Designing an antibody against a Nitrospira bleomycin resistance family protein

The target, a bleomycin resistance family protein from Nitrospira, possibly one domain of it: MAEELVPIFYVRNGIKAIRWYARLGFIIEGEYRFAPGVPQYVCLRRGQLALHLSEDTGDVRPNTLVYFYVDDIDRIAAEFNVTVKDLPWVHEVELTDPDGNRLRVGKRKALRSHE

The starting antibody Fv: VH: QVQLTESGPGLVAPSQSLSITCTVSGFSLTDYNMHWVRQPPGKGLEWLVVIFVIDETDYNSALKSRLSISKDNSKSQVFLKMNSLQTDDTAMYYCARDQTMDYWGQGTTLTVSS VL: DIELTQSPATLSVTPGDSVSLSCRASQSVIFLLHWYQQKSHESPRLLIKYASILNSGIPSRFSGSGSGTDFTLSINSVETEDFGMYFCQQVFDETLTFGGGTKLEIK

The two are predicted to dock like this:
Amino acid sequence: MAEELVPIFYVRNGIKAIRWYARLGFIIEGEYRFAPGVPQYVCLRRGQLALHLSEDTGDVRPNTLVYFYVDDIDRIAAEFNVTVKDLPWVHEVELTDPDGNRLRVGKRKALRSHE
Amino acid sequence: QVQLTESGPGLVAPSQSLSITCTVSGFSLTDYNMHWVRQPPGKGLEWLVVIFVIDETDYNSALKSRLSISKDNSKSQVFLKMNSLQTDDTAMYYCARDQTMDYWGQGTTLTVSS
Amino acid sequence: DIELTQSPATLSVTPGDSVSLSCRASQSVIFLLHWYQQKSHESPRLLIKYASILNSGIPSRFSGSGSGTDFTLSINSVETEDFGMYFCQQVFDETLTFGGGTKLEIK
Repeated sequence: MAEELVPIFYVRNGIKAIRWYARLGFIIEGEYRFAPGVPQYVCLRRGQLALHLSEDTGDVRPNTLVYFYVDDIDRIAAEFNVTVKDLPWVHEVELTDPDGNRLRVGKRKALRSHE
Repeated sequence: QVQLTESGPGLVAPSQSLSITCTVSGFSLTDYNMHWVRQPPGKGLEWLVVIFVIDETDYNSALKSRLSISKDNSKSQVFLKMNSLQTDDTAMYYCARDQTMDYWGQGTTLTVSS
Repeated sequence: DIELTQSPATLSVTPGDSVSLSCRASQSVIFLLHWYQQKSHESPRLLIKYASILNSGIPSRFSGSGSGTDFTLSINSVETEDFGMYFCQQVFDETLTFGGGTKLEIK
């Protein structure tokens, strides 16, 4: 069984967050409430990337930062109307979701030849 | 068990206001978003408004100027008000739970007629 | 607002047939689309959420597929209890919209 590490983000409004992450290319795998009175918990996936969203203020903190590597950086930049930074090893954008979670999204560059 | 029940005036004259109530049981309004949806006789469904757990609201853009929604969590009640009624507001009015609308009430009929 | 176009408007079938109902959106709703059933004189019932997830308690003969602008509800081996109206709904936009419906009726 392959091991995974899954970030869990605090979100104030599950459906608005689902809409936002759908534009980033995530699909929903499931929605859950694990007990009566417990807020919504959402499982998202984008290829091999997994991300969970929680409305539970007692479980997660806002303003989490993660880094994703992707191939479709230009589509993402156009979708969110942001400029791609041209860094030595990566093309990168930074996104902030409606609840303050930060995502640095990068596309690795091919190895450059140097003299 | 989850239940939603709408209640309203039934018959209202044009230009007056509608007030309808959705009373819920089997769950708390602090846990679920609530929607109003209407269906004119023999026609399809039209979404009206949502009130979120966090007391934010989104309204149908075409009807926003005439609609308001509120709730009383302690009474398990959601309230819809619609102003300036016309005959084409005649419909069955439903409340529905959650962003997936997984539970619906039986509906309450509103007739707008002289 | 995002317009949803359902086709066909009416679908006449014999119990046991397998059918597919179409919903097309005027712009991409990605996967943010639900399907409902409404029998005569009843409230709508949620069947499929987020394009492809079967709601709890719904028979496995129902399934959903599609993304972007084109979505399909499939019923494998229609039963007599399945006749009625079927509506799709997008939840991508702030103003939620329903399709006009497909009537599934006995041939």

The site combines a helical face (Ile15, Lys16, Ile18, Arg19, Ala22 and Arg23), a strand running from Ile27 to Glu31, and loop residues including Arg12, Asn13, Arg33, Gly37 and Gln40. Residues are numbered sequentially along each chain, without an antibody numbering scheme.

Every structure and ranking here is a computed prediction, and no affinity has been measured. Each design is built on the baseline, the best design so far, and compared with it.

Design 1. Arginine in place of light-chain Tyr50 ranks far lower. The tyrosine packs against the target's Ile28 and Glu31 and hydrogen-bonds to Glu31. Arginine might seem a natural partner for that glutamate, but the model cannot place this antibody with confidence. A flexible, charged chain is probably a poor substitute for a ring beside isoleucine.

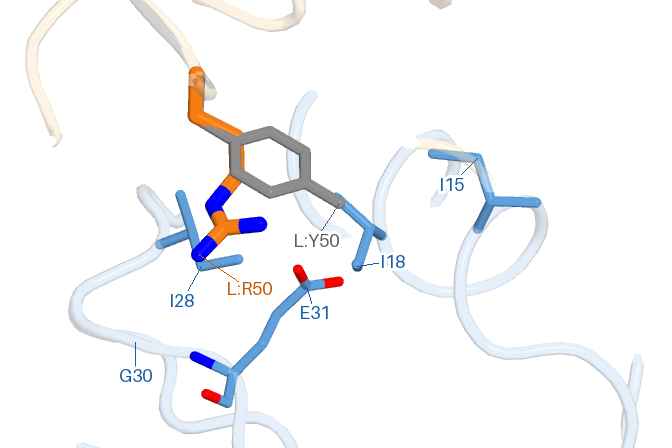
Arginine (orange) in place of light-chain Tyr50 (gray), laid onto the earlier pose, with the target's Ile15, Ile18, Ile28 and Glu31 in blue. Each close-up shows one of several predicted models, with close polar atoms joined by dashes; the text counts only contacts that most of the models share.

Design 2. Arginine in place of heavy-chain Gln99, together with tryptophan in place of light-chain Leu32, brings a large predicted loss. Gln99 rests on the target's Ile15 and hydrogen-bonds to Glu31 and Gln40, while Leu32 lies against Arg19. No reliable complex emerges. Both replacements are bulkier and may crowd the interface, but their effects cannot be separated.

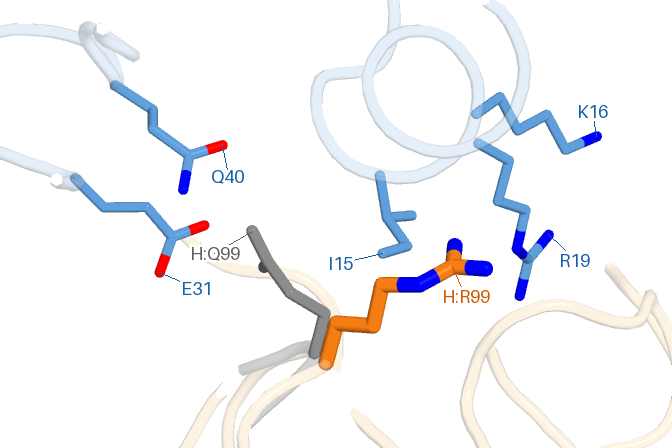
Arginine in place of heavy-chain Gln99, laid onto the earlier pose, near the target's Ile15, Lys16, Arg19, Glu31 and Gln40.

Design 3. With serine in place of heavy-chain Asp31 and valine in place of heavy-chain Asp98, the antibody ranks much worse. Asp31 makes a backbone hydrogen bond to the target's Arg33 and touches Gly37. Asp98 sits near the target's Glu31, an apparently unfavorable pairing of like charges. Yet removing both aspartates leaves the binding mode uncertain, and either mutation could be responsible.

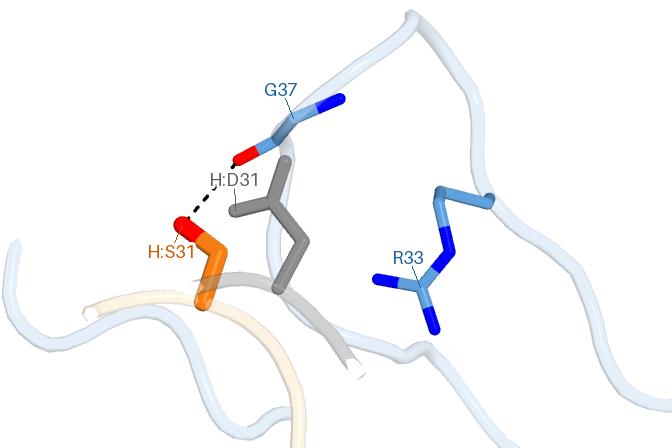
Serine in place of heavy-chain Asp31, with the target's Arg33 and Gly37.

Design 4. Phenylalanine in place of light-chain Tyr50 ranks far below the baseline. The ring still packs on the target's Ile28 and now meets Ile15 and Ile18, but contact with Glu31 disappears. Since only a hydroxyl is removed, the hydrogen bond to Glu31 looks more valuable than the added hydrophobic packing.

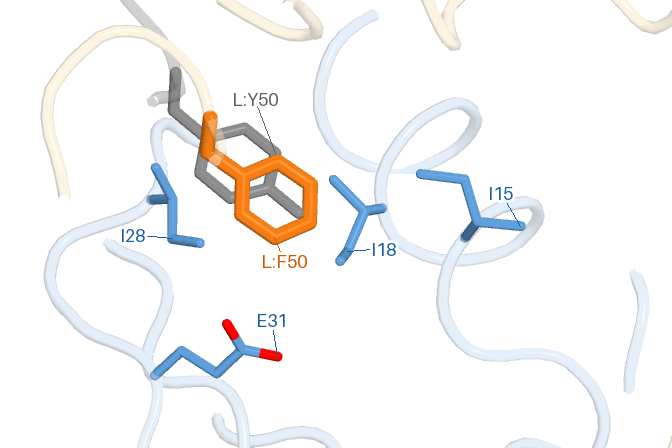
Phenylalanine in place of light-chain Tyr50, among the target's Ile15, Ile18, Ile28 and Glu31.

Design 5. Tyrosine in place of heavy-chain Ile54 ranks about level. Both side chains pack against the target's Arg12, so the larger ring seems to fit without adding anything useful. The starting design remains the baseline.

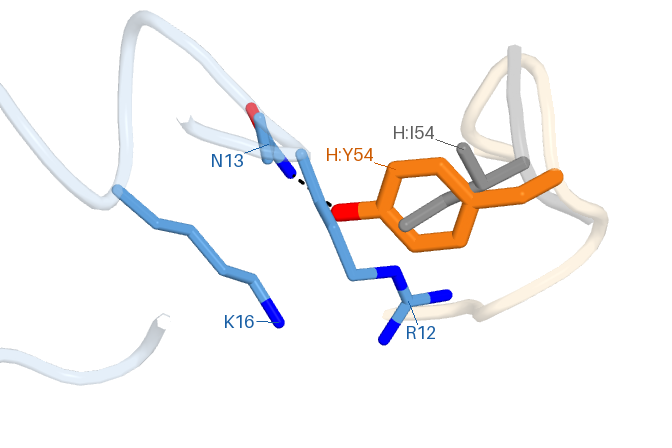
Tyrosine in place of heavy-chain Ile54, beside the target's Arg12, Asn13 and Lys16.

Design 6. Glutamine in place of heavy-chain Phe52 and methionine in place of heavy-chain Asp98 together rank far worse. Phe52 covers the target's Asn13, Ile15 and Lys16, and the mutant has no dependable docking arrangement. Losing that broad hydrophobic surface could be costly, though the charge removed near the target's Glu31 may matter too.

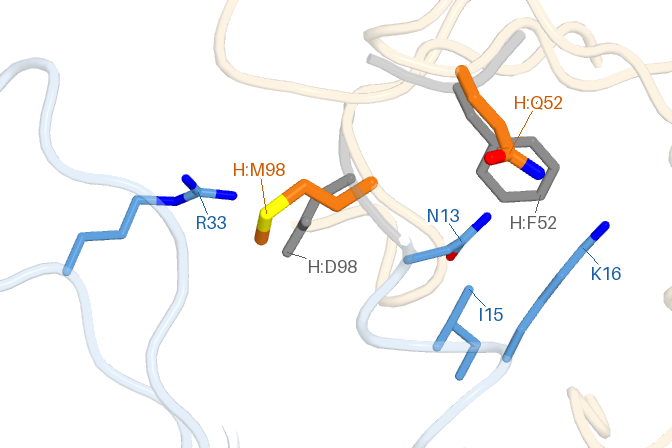
Glutamine in place of heavy-chain Phe52 and methionine in place of heavy-chain Asp98, laid onto the earlier pose, with the target's Asn13, Ile15, Lys16 and Arg33.

Design 7. Histidine in place of heavy-chain Ile54 gives a predicted gain. Like isoleucine, it packs on the target's Arg12. Elsewhere, heavy-chain Tyr32 gains a hydrogen bond to the target's Arg33, while heavy-chain Glu56 loses its salt bridge to Lys16. A compact polar ring may suit this loop better than isoleucine or the larger tyrosine, though the contacts do not settle why. His54 joins the baseline.

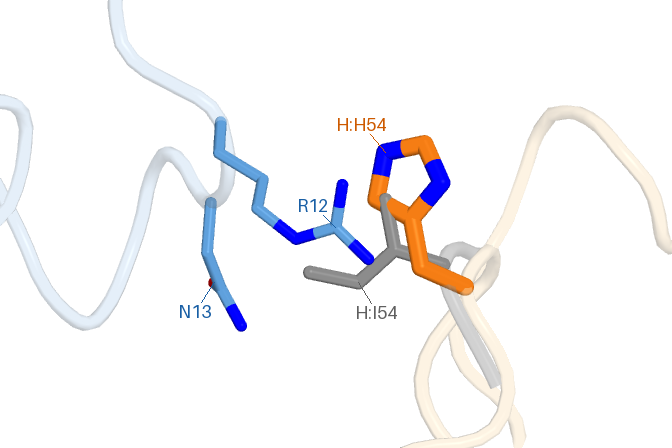
Histidine in place of heavy-chain Ile54, next to the target's Arg12 and Asn13.

Design 8. Asparagine in place of heavy-chain His54, paired with glutamine in place of light-chain Phe31, ranks much lower. Asn54 has no lasting hold on the target's Arg12. Phe31 spans the target's helix and strand, touching Ile18, Ala22, Ile27 and Ile28, whereas glutamine keeps only the strand contacts. Heavy-chain Glu56 also trades the target's Arg12 for Lys16, the new hydrogen bond to Arg33 goes, and light-chain Phe92 leaves Arg23. Reduced packing at either mutated position could explain the drop.

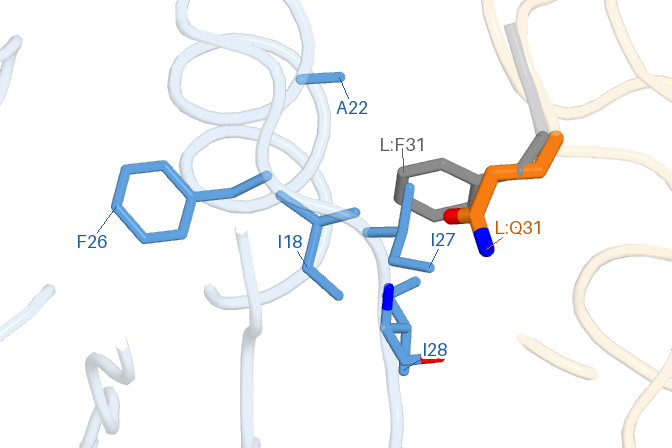
Glutamine in place of light-chain Phe31, with the target's Ile18, Ala22, Phe26, Ile27 and Ile28.

Design 9. Asparagine in place of heavy-chain Asp98 produces a large predicted loss. The like-charge pairing with the target's Glu31 is gone, but asparagine finds no stable partner, and light-chain Phe92 loses its packing on Arg23. This near-identical shape suggests that the charge itself is useful, perhaps through attraction to the target's nearby Arg33 or by shaping the antibody loop. It may also help explain designs 3 and 6.

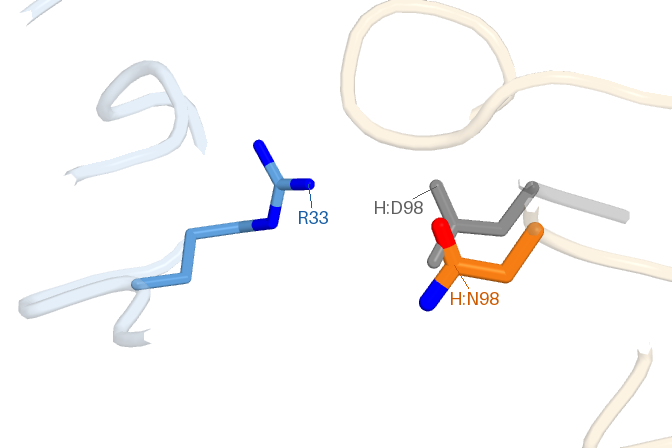
Asparagine in place of heavy-chain Asp98, near the target's Arg33.

Design 10. Serine in place of heavy-chain Phe52 and lysine in place of light-chain Tyr50 rank far lower as a pair. The mutations remove the rings lying against the target's Asn13, Ile15 and Lys16 on one side and Ile28 and Glu31 on the other, and the model finds no convincing complex. Given the earlier Tyr50 results, lysine alone might suffice, so this says little about Phe52.

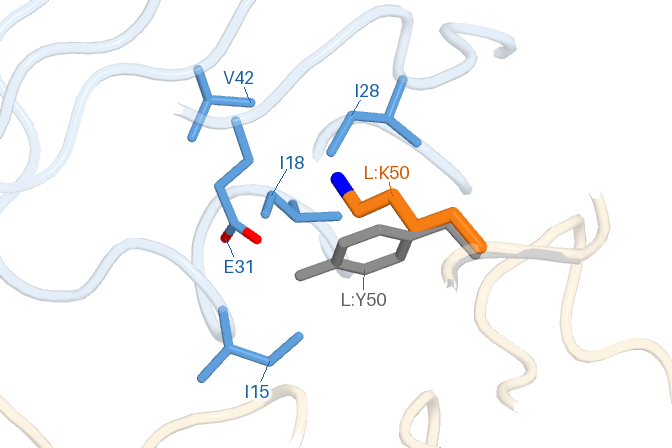
Lysine in place of light-chain Tyr50, laid onto the earlier pose, with the target's Ile15, Ile18, Ile28, Glu31 and Val42.

Design 11. Asparagine in place of heavy-chain His54, this time with serine in place of heavy-chain Gln99, ranks worse. Asn54 only grazes the target's Arg12. Ser99 keeps the packing on Ile15 but lacks glutamine's hydrogen bond to Glu31, presumably being too short. Heavy-chain Asp31 gains a hydrogen bond to the target's Gly37 backbone and Glu56 regains Lys16, while Tyr32 loses its bond to Arg33. Either mutation could account for the decline.

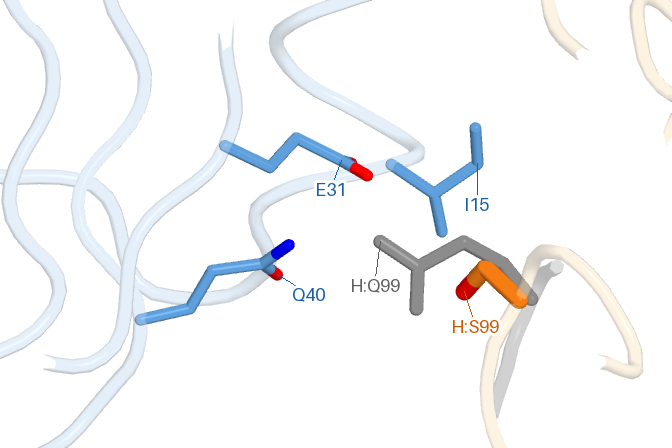
Serine in place of heavy-chain Gln99, with the target's Ile15, Glu31 and Gln40.

Design 12. Alanine in place of light-chain Tyr50 ranks much worse. A methyl group offers neither the ring that packs on the target's Ile28 nor the hydroxyl that reaches Glu31, and the antibody's placement becomes uncertain. This position appears to need both.

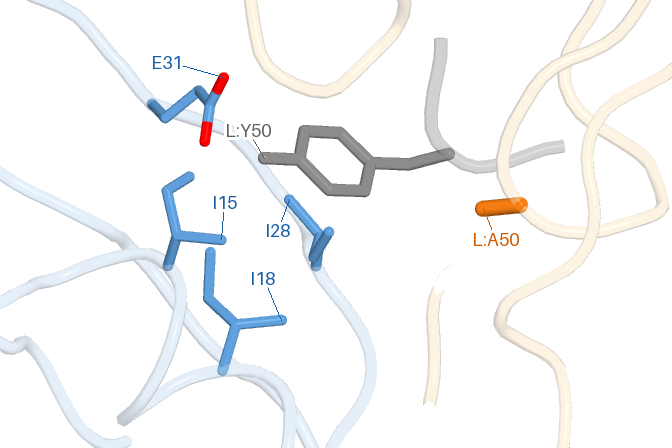
Alanine in place of light-chain Tyr50, with the target's Ile15, Ile18, Ile28 and Glu31.

Design 13. Phenylalanine in place of light-chain Ile30, along with methionine in place of light-chain Ile53, ranks higher. Phe30 keeps the contacts with the target's Ala22 and Arg23. Ile53 only brushes Ile28, Glu29 and Gly30, whereas the longer methionine settles against Ile28 and Glu29. Light-chain Phe92 adds packing on the target's Arg19, and heavy-chain Asp31 hydrogen-bonds to the Gly37 backbone, although Tyr32 loses its bond to Arg33. Fuller coverage of helix and strand is a plausible reason, but neither mutation is tested alone. Both enter the baseline.

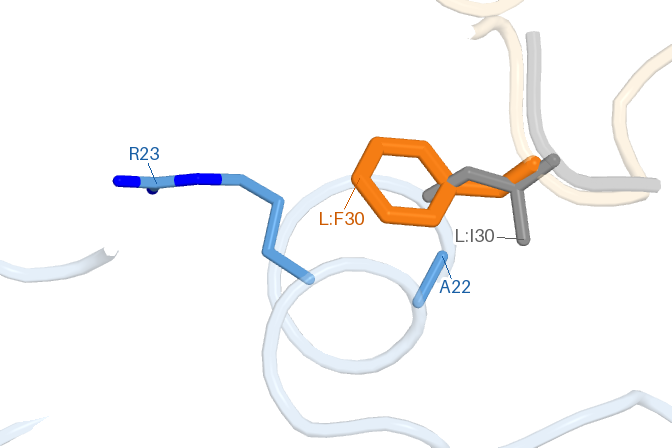
Phenylalanine in place of light-chain Ile30, against the target's Ala22 and Arg23.

Design 14. Proline in place of light-chain Leu96 leaves the ranking essentially unchanged. Each makes only glancing contact with the target's Arg19, so this position probably contributes little directly. The baseline keeps leucine.

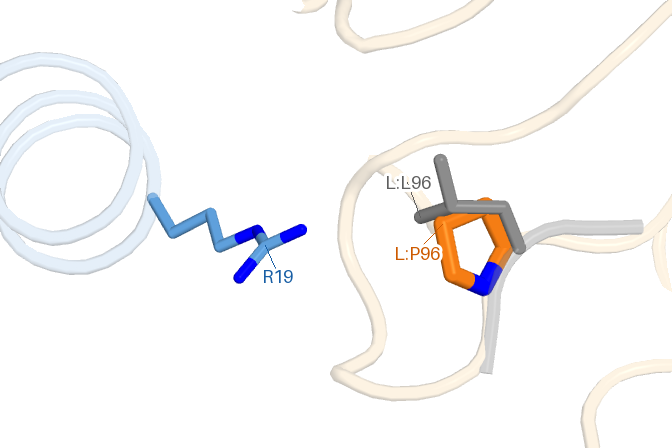
Proline in place of light-chain Leu96, near the target's Arg19.

Design 15. Tyrosine in place of heavy-chain Asp31 ranks about the same. The backbone hydrogen bond to the target's Arg33 survives, while the bond to Gly37 gives way to packing on Gly37, Val38 and Pro39. Heavy-chain Asp98 moves from the target's Glu31 into a salt bridge with Arg33, and light-chain Leu32 picks up Ile18. These exchanges appear to balance out, and Asp31 stays.

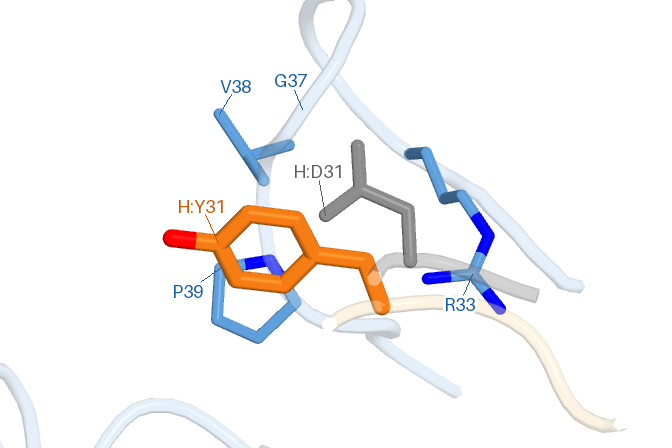
Tyrosine in place of heavy-chain Asp31, along the target's Arg33, Gly37, Val38 and Pro39.

The best overall is design 13, carrying heavy-chain His54 and light-chain Phe30 and Met53. It ranks far above the start, with a confidently predicted interface in which His54 also hydrogen-bonds to the backbone of the target's Arg12.

Its sequence: VH: QVQLTESGPGLVAPSQSLSITCTVSGFSLTDYNMHWVRQPPGKGLEWLVVIFVHDETDYNSALKSRLSISKDNSKSQVFLKMNSLQTDDTAMYYCARDQTMDYWGQGTTLTVSS VL: DIELTQSPATLSVTPGDSVSLSCRASQSVFFLLHWYQQKSHESPRLLIKYASMLNSGIPSRFSGSGSGTDFTLSINSVETEDFGMYFCQQVFDETLTFGGGTKLEIK

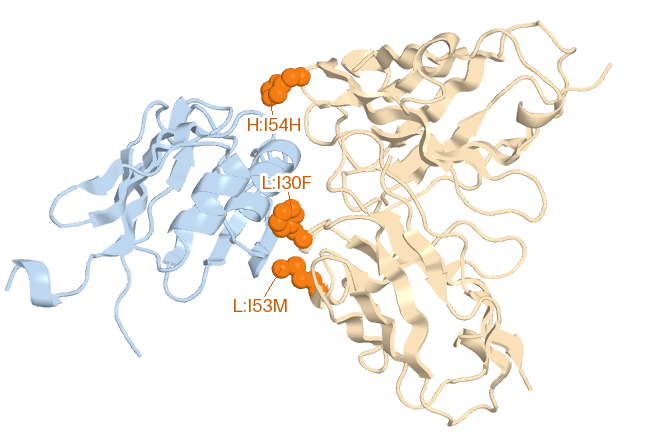
The final complex, with the target in pale blue, the antibody in pale orange and the mutated side chains as orange spheres.

The predictions most clearly favor keeping light-chain Tyr50, with its ring on the target's Ile28 and its hydroxyl on Glu31, and a negative charge at heavy-chain position 98. They also favor histidine at heavy-chain position 54 beside the target's Arg12, and the pairing of light-chain Phe30 on the helix with Met53 on the strand.

Paired mutations give weaker support for aromatic rings at light-chain position 31 and heavy-chain position 52, and for heavy-chain Gln99 reaching the target's Glu31. Salt bridges from heavy-chain Glu56 and Asp58 to the target's Arg12 and Lys16, and backbone hydrogen bonds from light-chain residues 91 to 93 to Arg19, complete the modelled interface but are not tested directly.

The predictions argue against swapping the antibody's contact rings for small or flexible polar side chains, adding positive charge simply because the target's Glu31 is near, or neutralizing heavy-chain Asp98 because it looks repulsive.